Client: The target is an Hsp20/alpha crystallin family protein from Euryarchaeota.

Target sequence: MIRRYYIITRDANHSFKENYWHINYCSCNNVEPLTEFNETKESLIATLDMPCVEKEKIEVTSEEKFIRVFAPTTKGFCFKRDINLPFSTYPEKVHATFKKGILVIEIPKKIKHFKVEIK

Starting minibinder: SMYRTVRKMAKYIARNYDDEDSSGVRLLILIIGQAIRKEPPKETLEELIDKALKKYAKPEKREAQRKILLKALKEVQ

A model of the two together, with the target as the first chain:
């Protein structure tokens, strides 16, 4: 699949062009943050580096197999990260903290336990 | 890997500098990280840093931002 790399918030964010302009995504104006995943037996932990973001403007939404992060920056572009989960979560138990421009999301796994009979 | 080093640099800078002093540098790191993810580079990370500074940093801020980036690189290697 060929990804079309865009350019730019062209017109609304003139000052943004000087420092942040050349991030290649399939869509304009949205930038994917640097993201690290660490998986444990019980959870997936997503760590997103989101400089220039105000904590109060971060939106994290959760569904059983999907997490969306959206945050406008003070530089005229927005961070957006969609996470398709390879497991089901309890959406109401997903929680996040934001400190020094780093968002950490803990995503608990729904664990199904099957007792294996020893024959 | 070079991408993991870039993420560590962003975390180091977030811990050691105020947001006002570091946000531009962390956005330069973002640009470098996206380039590395898309295609493994032939350049060293130091060369990528200098390319990003030349292309995206304001001339008057370039040397200060370079110092921050190179210190972060040294500290996380």
């Amino acid at each position: 699949m060929i990804r079309r790399y865009y350019i730019i918030t062209r017109d609304a964010n003139h000052s943004f062009k000087e420092n942040y302009w050349h991030i290649n995504y399939c869509s304009c104006n949205n930038v994917e943050p640097l993201t690290e995943f660490n998986e444990t037996k019980e959870s997936l932990i997503a760590t997103l580096d989101m400089p220039c973001v105000e904590k109060e403007k971060i939106e994290v939404t959760s569904e059983e197999k999907f997490i969306r992060v959206f945050a406008p920056t003070t530089k005229g572009f927005c961070f957006k990260r969609d996470i398709n989960l390879p497991f089901s979560t309890y959406p109401e138990k997903v929680h996040a903290t934001f400190k020094k421009g780093i968002l950490v999301i803990e995503i608990p796994k729904k664990i199904k336990h099957f007792k294996v009979e020893i024959k | 890997s070079m991408y993991r080093t870039v993420r560590k640099m962003a975390k180091y800078i977030a811990r050691n500098y105020d947001d006002e002093d570091s946000s531009g540098v962390r956005l330069l790191i973002l640009i470098i990280g996206q380039a590395i993810r898309k295609e493994p580079p032939k350049e060293t990370l130091e060369e990528l840093i200098d390319k990003a500074l030349k292309k995206y940093a304001k001339p008057e801020k370039r040397e200060a931002q370079r110092k921050i980036l190179l210190k972060a690189l040294k500290e996380v290697q």

Consultant: Every structure and outcome here is a computed prediction, with no binding measurements behind it.

Client: What does A10R+I31R do to the starting binder?

Consultant: Predicted affinity falls. The binder's Ala10, in helix 1, rests against target Asp49, while its Ile31, in helix 2, has no stable contact. The mutant cannot be placed reliably. Arginine may be too long for the alanine's space, but either mutation could be responsible.

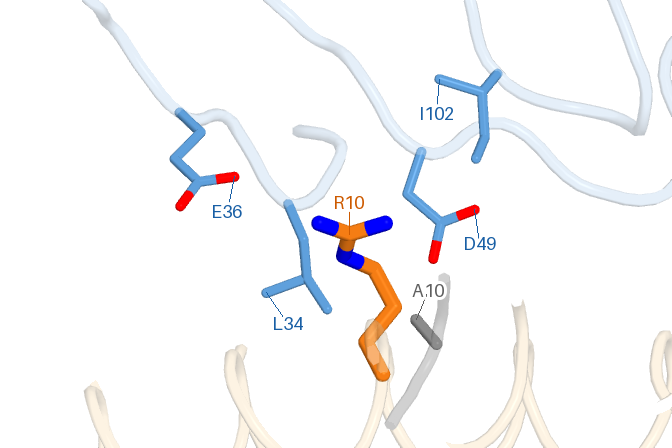
A10R with target Leu34, Glu36, Asp49 and Ile102; close-ups show the old side chain in gray, the new one in orange and target residues in blue. Here and below, any dashes link polar atoms that lie close in one sampled model; the text follows the consensus of the predictions, so the two can differ.

Client: And R26T+L30F, both in helix 2?

Consultant: This pair is predicted to weaken binding. Binder Arg26 forms a salt bridge with target Asp49, lies against Pro51 and Gly101, and hydrogen-bonds to the backbone of Lys100 and Gly101. Binder Leu30 meets target Val31 and Phe79. No dependable pose emerges, perhaps because threonine lacks arginine's charge and reach, though the bulkier phenylalanine may contribute.

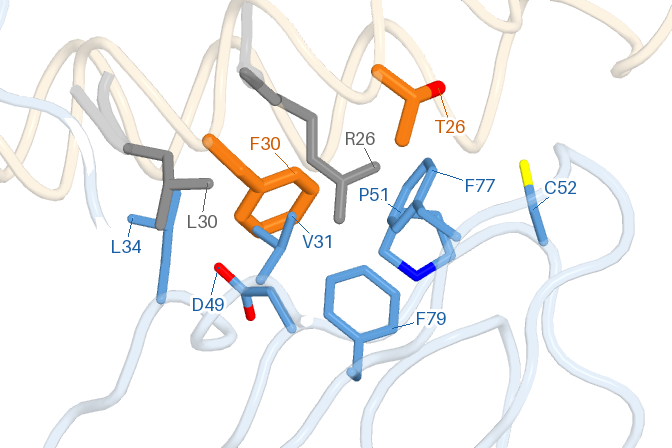
R26T+L30F with target Val31, Asp49, Pro51 and Phe79.

Client: What about R7K+I29L?

Consultant: Predicted affinity rises sharply, making this the baseline. In helix 1, Arg7 only grazes target Thr35 and Glu36, whereas Lys7 settles against target Leu34 and hydrogen-bonds to the Thr35 backbone. Position 29, in helix 2, just brushes Leu34 with either side chain. Lysine's closer fit is a plausible cause, but the mutations come together and the binder also shifts.

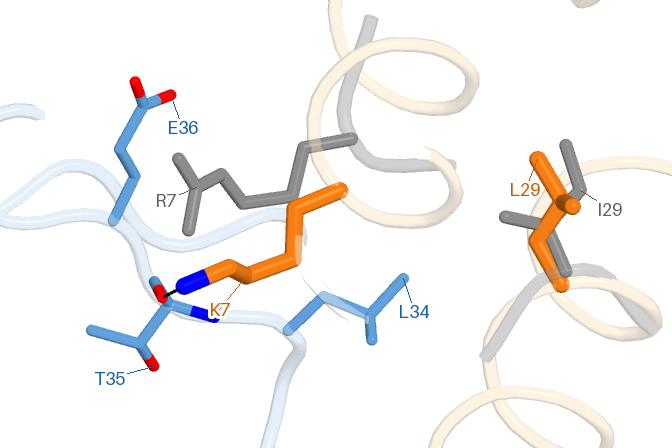
R7K+I29L with target Leu34, Thr35 and Glu36.

Client: How does D19W+L30F compare with that baseline?

Consultant: It is predicted to weaken binding greatly. The binder's loop residue Asp19 skims target Lys100, and its Leu30 sits against a hydrophobic target patch of Val31, Pro33 and Phe79. The mutant has no reliable pose. A rigid ring might crowd that patch, although the tryptophan's effect cannot be separated out.

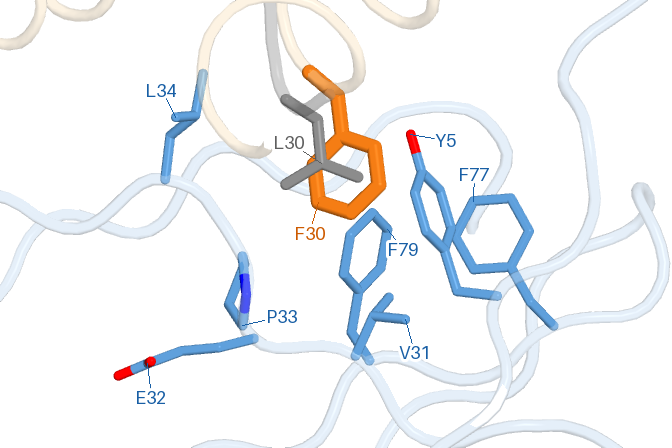
L30F with target Val31, Pro33, Phe77 and Phe79.

Client: What happens with S23W+K42N?

Consultant: Predicted affinity is about the same, so the baseline stays. In helix 2, Trp23 lies against target Pro51 and Cys52, which serine hardly reaches, and the pose moves. The binder's loop position 42 has no lasting contact either way. The added contact brings no evident net benefit.

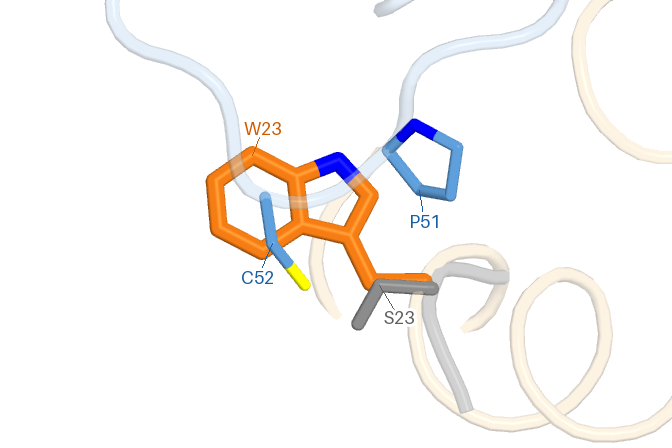
S23W with target Pro51 and Cys52.

Client: And R15Q+L30Q?

Consultant: Predicted affinity falls steeply. Arg15, in binder helix 1, has a backbone hydrogen bond with target Lys100, and binder Leu30 occupies the hydrophobic patch. Polar glutamine may suit that patch poorly, but with paired mutations and no trustworthy pose, the cause is uncertain.

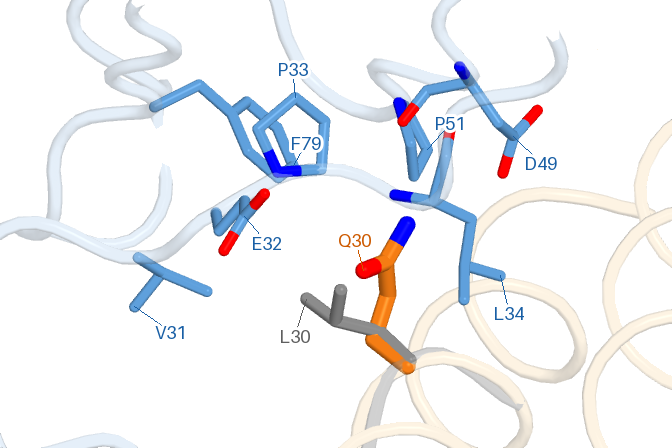
L30Q overlaid on the baseline pose, with target Val31, Pro33 and Phe79.

Client: What does R26T do alone?

Consultant: By itself, it is predicted to weaken binding severely. No convincing pose remains. Threonine is short and neutral, so it presumably cannot replace arginine's salt bridge to target Asp49 or reach the backbone of Lys100 and Gly101. Here the loss can be assigned to binder position 26.

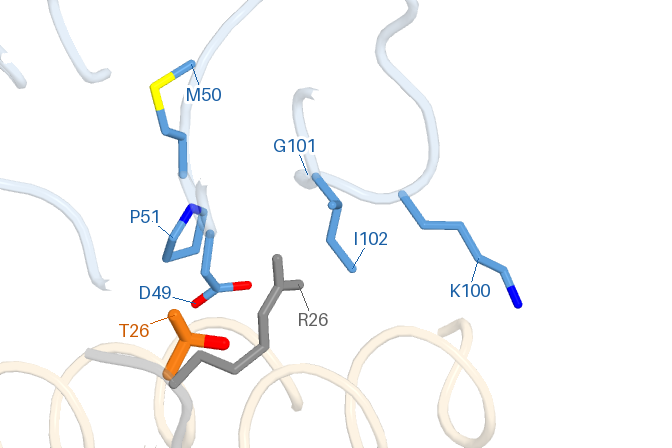
R26T overlaid on the baseline pose, with target Asp49, Pro51, Lys100 and Gly101.

Client: And the combination R26T+R37E?

Consultant: Again predicted affinity falls a long way, with no settled pose. Arg37, in helix 2, forms a salt bridge with target Glu32, so glutamate there would bring like charges together. However, R26T is already very damaging alone, which leaves the cost of R37E unknown.

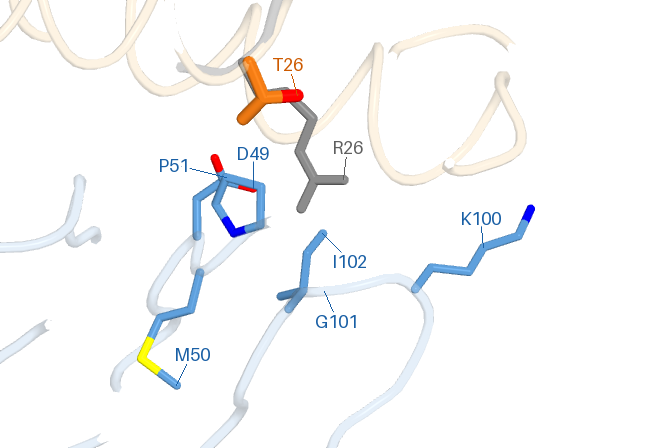
R26T from this pair, overlaid on the baseline pose, with target Asp49, Pro51 and Gly101.

Client: How about L30V+L48H?

Consultant: That mutant is predicted to weaken binding substantially, and its placement is uncertain. Valine branches close to the backbone and favors helices less than leucine, which could disturb the fit against target Val31, Pro33 and Phe79. Leu48, in binder helix 3, has no regular target contact, but histidine there might unsettle the fold.

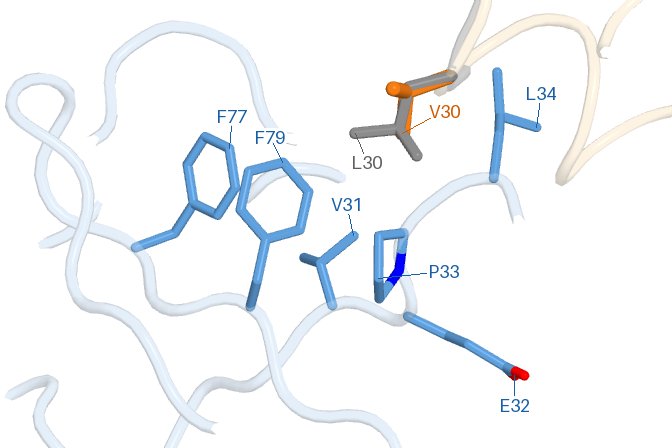
L30V overlaid on the baseline pose, with target Val31, Pro33 and Phe79.

Client: What about L48R on its own?

Consultant: Predicted affinity falls. Neither side chain holds a target contact, yet the pose changes and binder Leu30 gains contact with target Leu34. The contacts don't explain the loss; an effect on how the binder's helices fit together is possible.

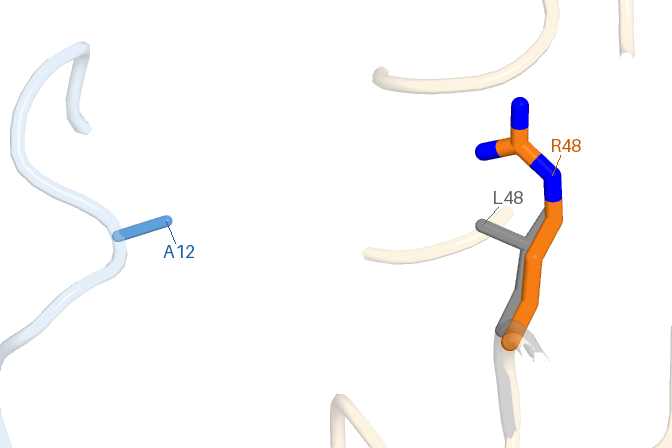
L48R with target Ala12.

Client: And I32V+K55W?

Consultant: There is a large fall in predicted affinity. Binder Ile32, in helix 2, makes no consistent target contact, and Lys55, in helix 3, only brushes target Ser15. The mutant lacks a reliable pose, and such sparse contacts offer no explanation.

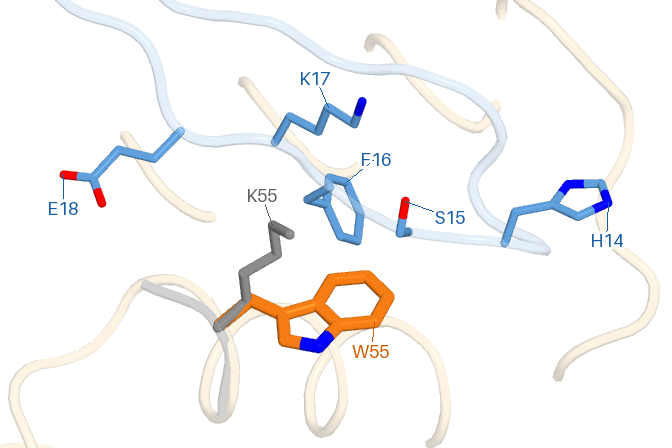
K55W overlaid on the baseline pose, with target Ser15, Phe16 and Lys17.

Client: What comes of L30W+I32S?

Consultant: Binding is predicted to weaken greatly, with no clear bound arrangement. Tryptophan may overfill leucine's place beside target Val31, Pro33 and Phe79. Serine at binder position 32 might also remove hydrophobic support within the fold.

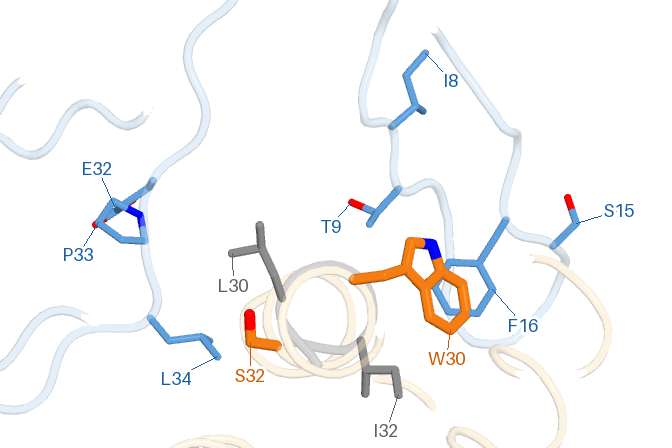
L30W+I32S overlaid on the baseline pose, with target Phe16, Glu32, Pro33 and Leu34.

Client: How does A10H+Q34L fare?

Consultant: Predicted affinity falls heavily. In the baseline, binder Ala10 lightly touches target Leu34 and Asp49, while Gln34, in helix 2, grazes target Val31. The mutant's pose is unresolved. Histidine could crowd the interface, and leucine gives up a hydrogen-bonding side chain, but neither effect is isolated.

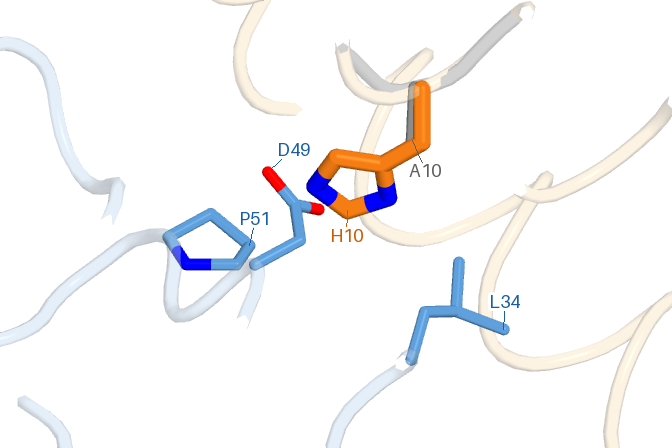
A10H overlaid on the baseline pose, with target Leu34, Asp49 and Pro51.

Client: And Y56R?

Consultant: It leaves predicted affinity essentially unchanged, and the baseline keeps tyrosine. Tyr56, in helix 3, leans on target Phe16 and Lys17, whereas Arg56 finds no steady partner as the binder repositions. Those tyrosine contacts appear dispensable, or the shift compensates for them.

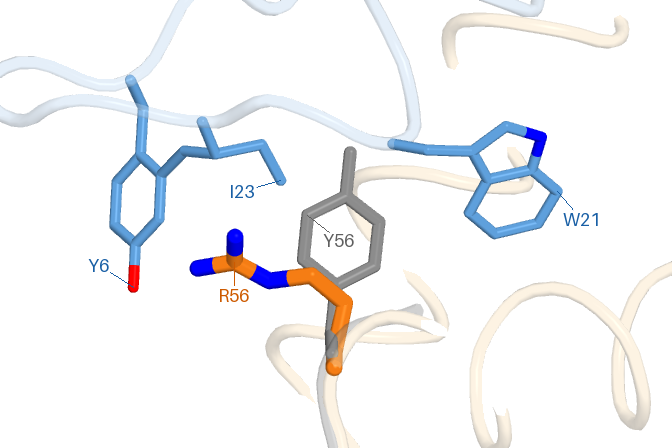
Y56R, with the old binder overlaid on the new pose, beside target Tyr6, Trp21 and Ile23.

Client: What does A10R do by itself?

Consultant: It is predicted to weaken binding drastically, leaving no credible pose. Alanine makes only slight contact with target Leu34 and Asp49. Although arginine could in principle pair with that aspartate, the likelier reading is that there is little room here, which also fits the histidine mutant.

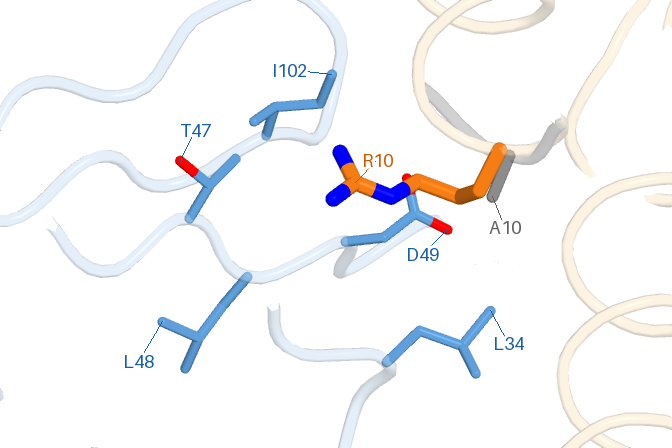
A10R overlaid on the baseline pose, with target Leu34, Asp49 and Ile102.

Client: What about L30A+I31T?

Consultant: Predicted affinity rises greatly, and this becomes the baseline. Ala30 only skims target Val31, Glu32, Leu34 and Phe79, while binder position 31 trades target Phe16 for Val31 and Phe77. In the shifted pose, binder Tyr3 hydrogen-bonds to the target's Thr35 backbone, binder Glu20 forms a salt bridge with target Lys75, and binder Leu27 reaches target Phe79. Binder Ala14 loses target Ile102, and the binder's Arg15 and Arg26 lose their hydrogen bonds to target Lys100. Alanine, small and helix-friendly, may let helix 2 reseat in a way valine does not, but neither mutation can take sole credit.

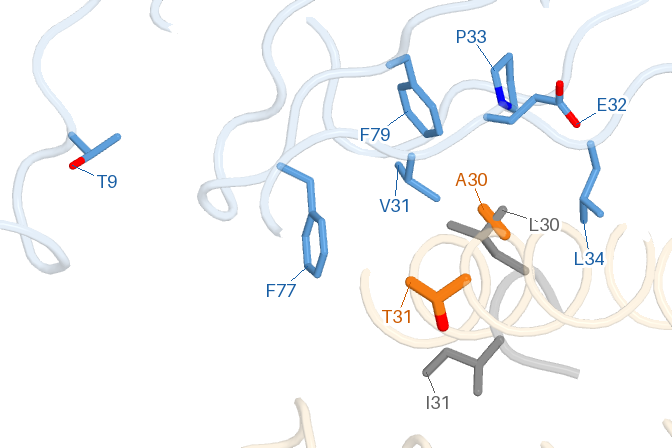
L30A+I31T with target Val31, Glu32, Leu34, Phe77 and Phe79.

Client: And G24F on that baseline?

Consultant: It is predicted to strengthen binding and is carried forward. Gly24, in helix 2, scarcely meets target Cys52, whereas Phe24 lies against target Lys75. The ring probably benefits from covering the hydrocarbon part of that lysine. Binder Gln34 gains a hydrogen bond to the target's Asn30 backbone but stops packing against target Glu32. Also lost are binder Tyr3's bond to target Thr35 and binder Thr31's contact with target Val31.

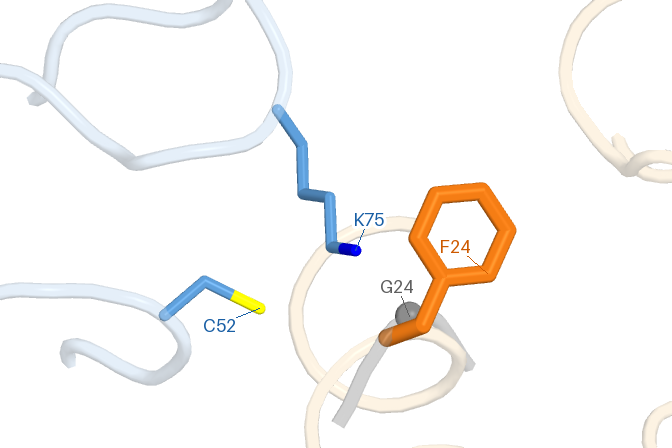
G24F with target Cys52 and Lys75.

Client: How does F24I+L27V compare?

Consultant: Predicted affinity falls. Ile24 still contacts target Lys75. Nearby in helix 2, Leu27 spans target Cys52, Lys75, Phe77 and Phe79; Val27 keeps Cys52 and Phe77 and adds Pro51, but loses the others. Binder Thr31 regains target Val31, while binder Gln34 loses its bond to target Asn30. The smaller side chains may cover this surface less well, though their separate effects are unknown.

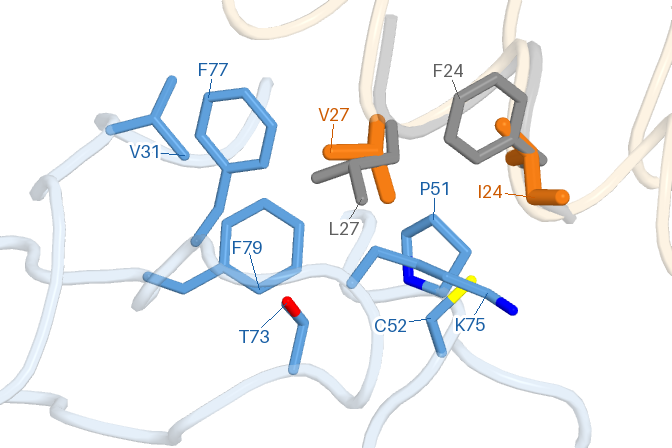
F24I+L27V with target Pro51, Cys52, Lys75, Phe77 and Phe79.

Client: And Y3S+R26Y?

Consultant: This mutant is predicted to weaken binding sharply and cannot be positioned with confidence. Tyr3, in helix 1, rests on target Leu34, and binder Arg26 pairs with target Asp49 while lying against Pro51. Serine offers less packing surface, and tyrosine has no positive charge. Losing the salt bridge would fit the R26T result, but both mutations may matter.

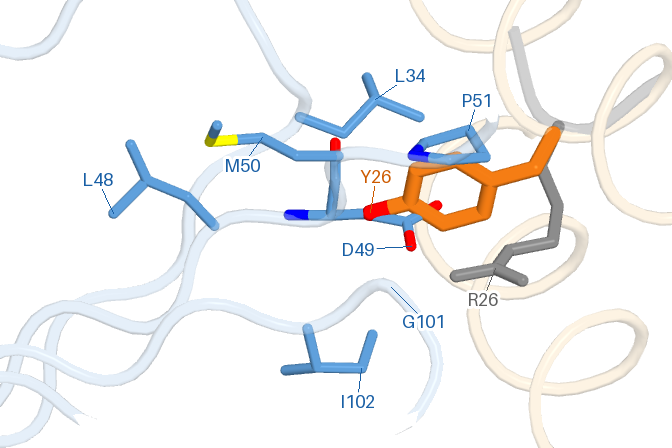
R26Y overlaid on the baseline pose, with target Asp49, Pro51 and Gly101.

Client: Which design comes out best overall?

Consultant: The one carrying R7K+G24F+I29L+L30A+I31T. Its predicted affinity is far above that of the start, and its interface is modelled with confidence.

Its sequence is: SMYRTVKKMAKYIARNYDDEDSSFVRLLLATIGQAIRKEPPKETLEELIDKALKKYAKPEKREAQRKILLKALKEVQ

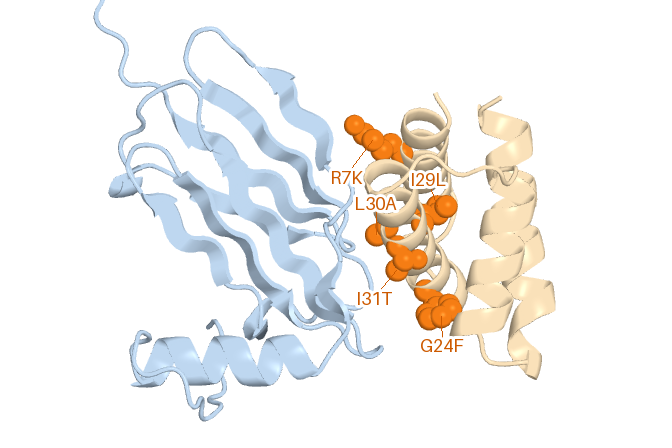
The whole final complex, with the target in pale blue, the binder in pale orange and side chains that differ from the start as orange spheres.

Client: So what does this target want from a binder?

Consultant: The predictions favor hydrophobic packing by helix 2, supported by salt bridges. The clearest requirement is a long, positive arginine at binder position 26, facing target Asp49. Beside it, they favor an aromatic Phe24 on target Lys75 and a leucine at 27 reaching target Cys52, Lys75, Phe77 and Phe79. Small Ala30 and Thr31 are favored as a pair, with the threonine on target Phe77. Further along, binder Gln34 hydrogen-bonds to the target backbone at Asn30 and Glu32, and binder Arg37 pairs with Glu32, though close to the like charge of target Arg81.

On helix 1, Tyr3, Val6 and Lys7 gather around target Leu34. Lys7, favored together with Leu29, also bonds to the target's Thr35 backbone, and binder Lys11 pairs with target Glu36. Helix 3 adds Tyr56 against target Phe77, although arginine is tolerated there on an earlier baseline.

The predictions argue against replacing the binder's Arg26, putting a bulky residue at position 10, or swapping Leu48 for a charged one, even though it lacks steady target contact. Phenylalanine, tryptophan, glutamine and valine at position 30 also look unfavorable, with the caution that each appears only alongside another mutation.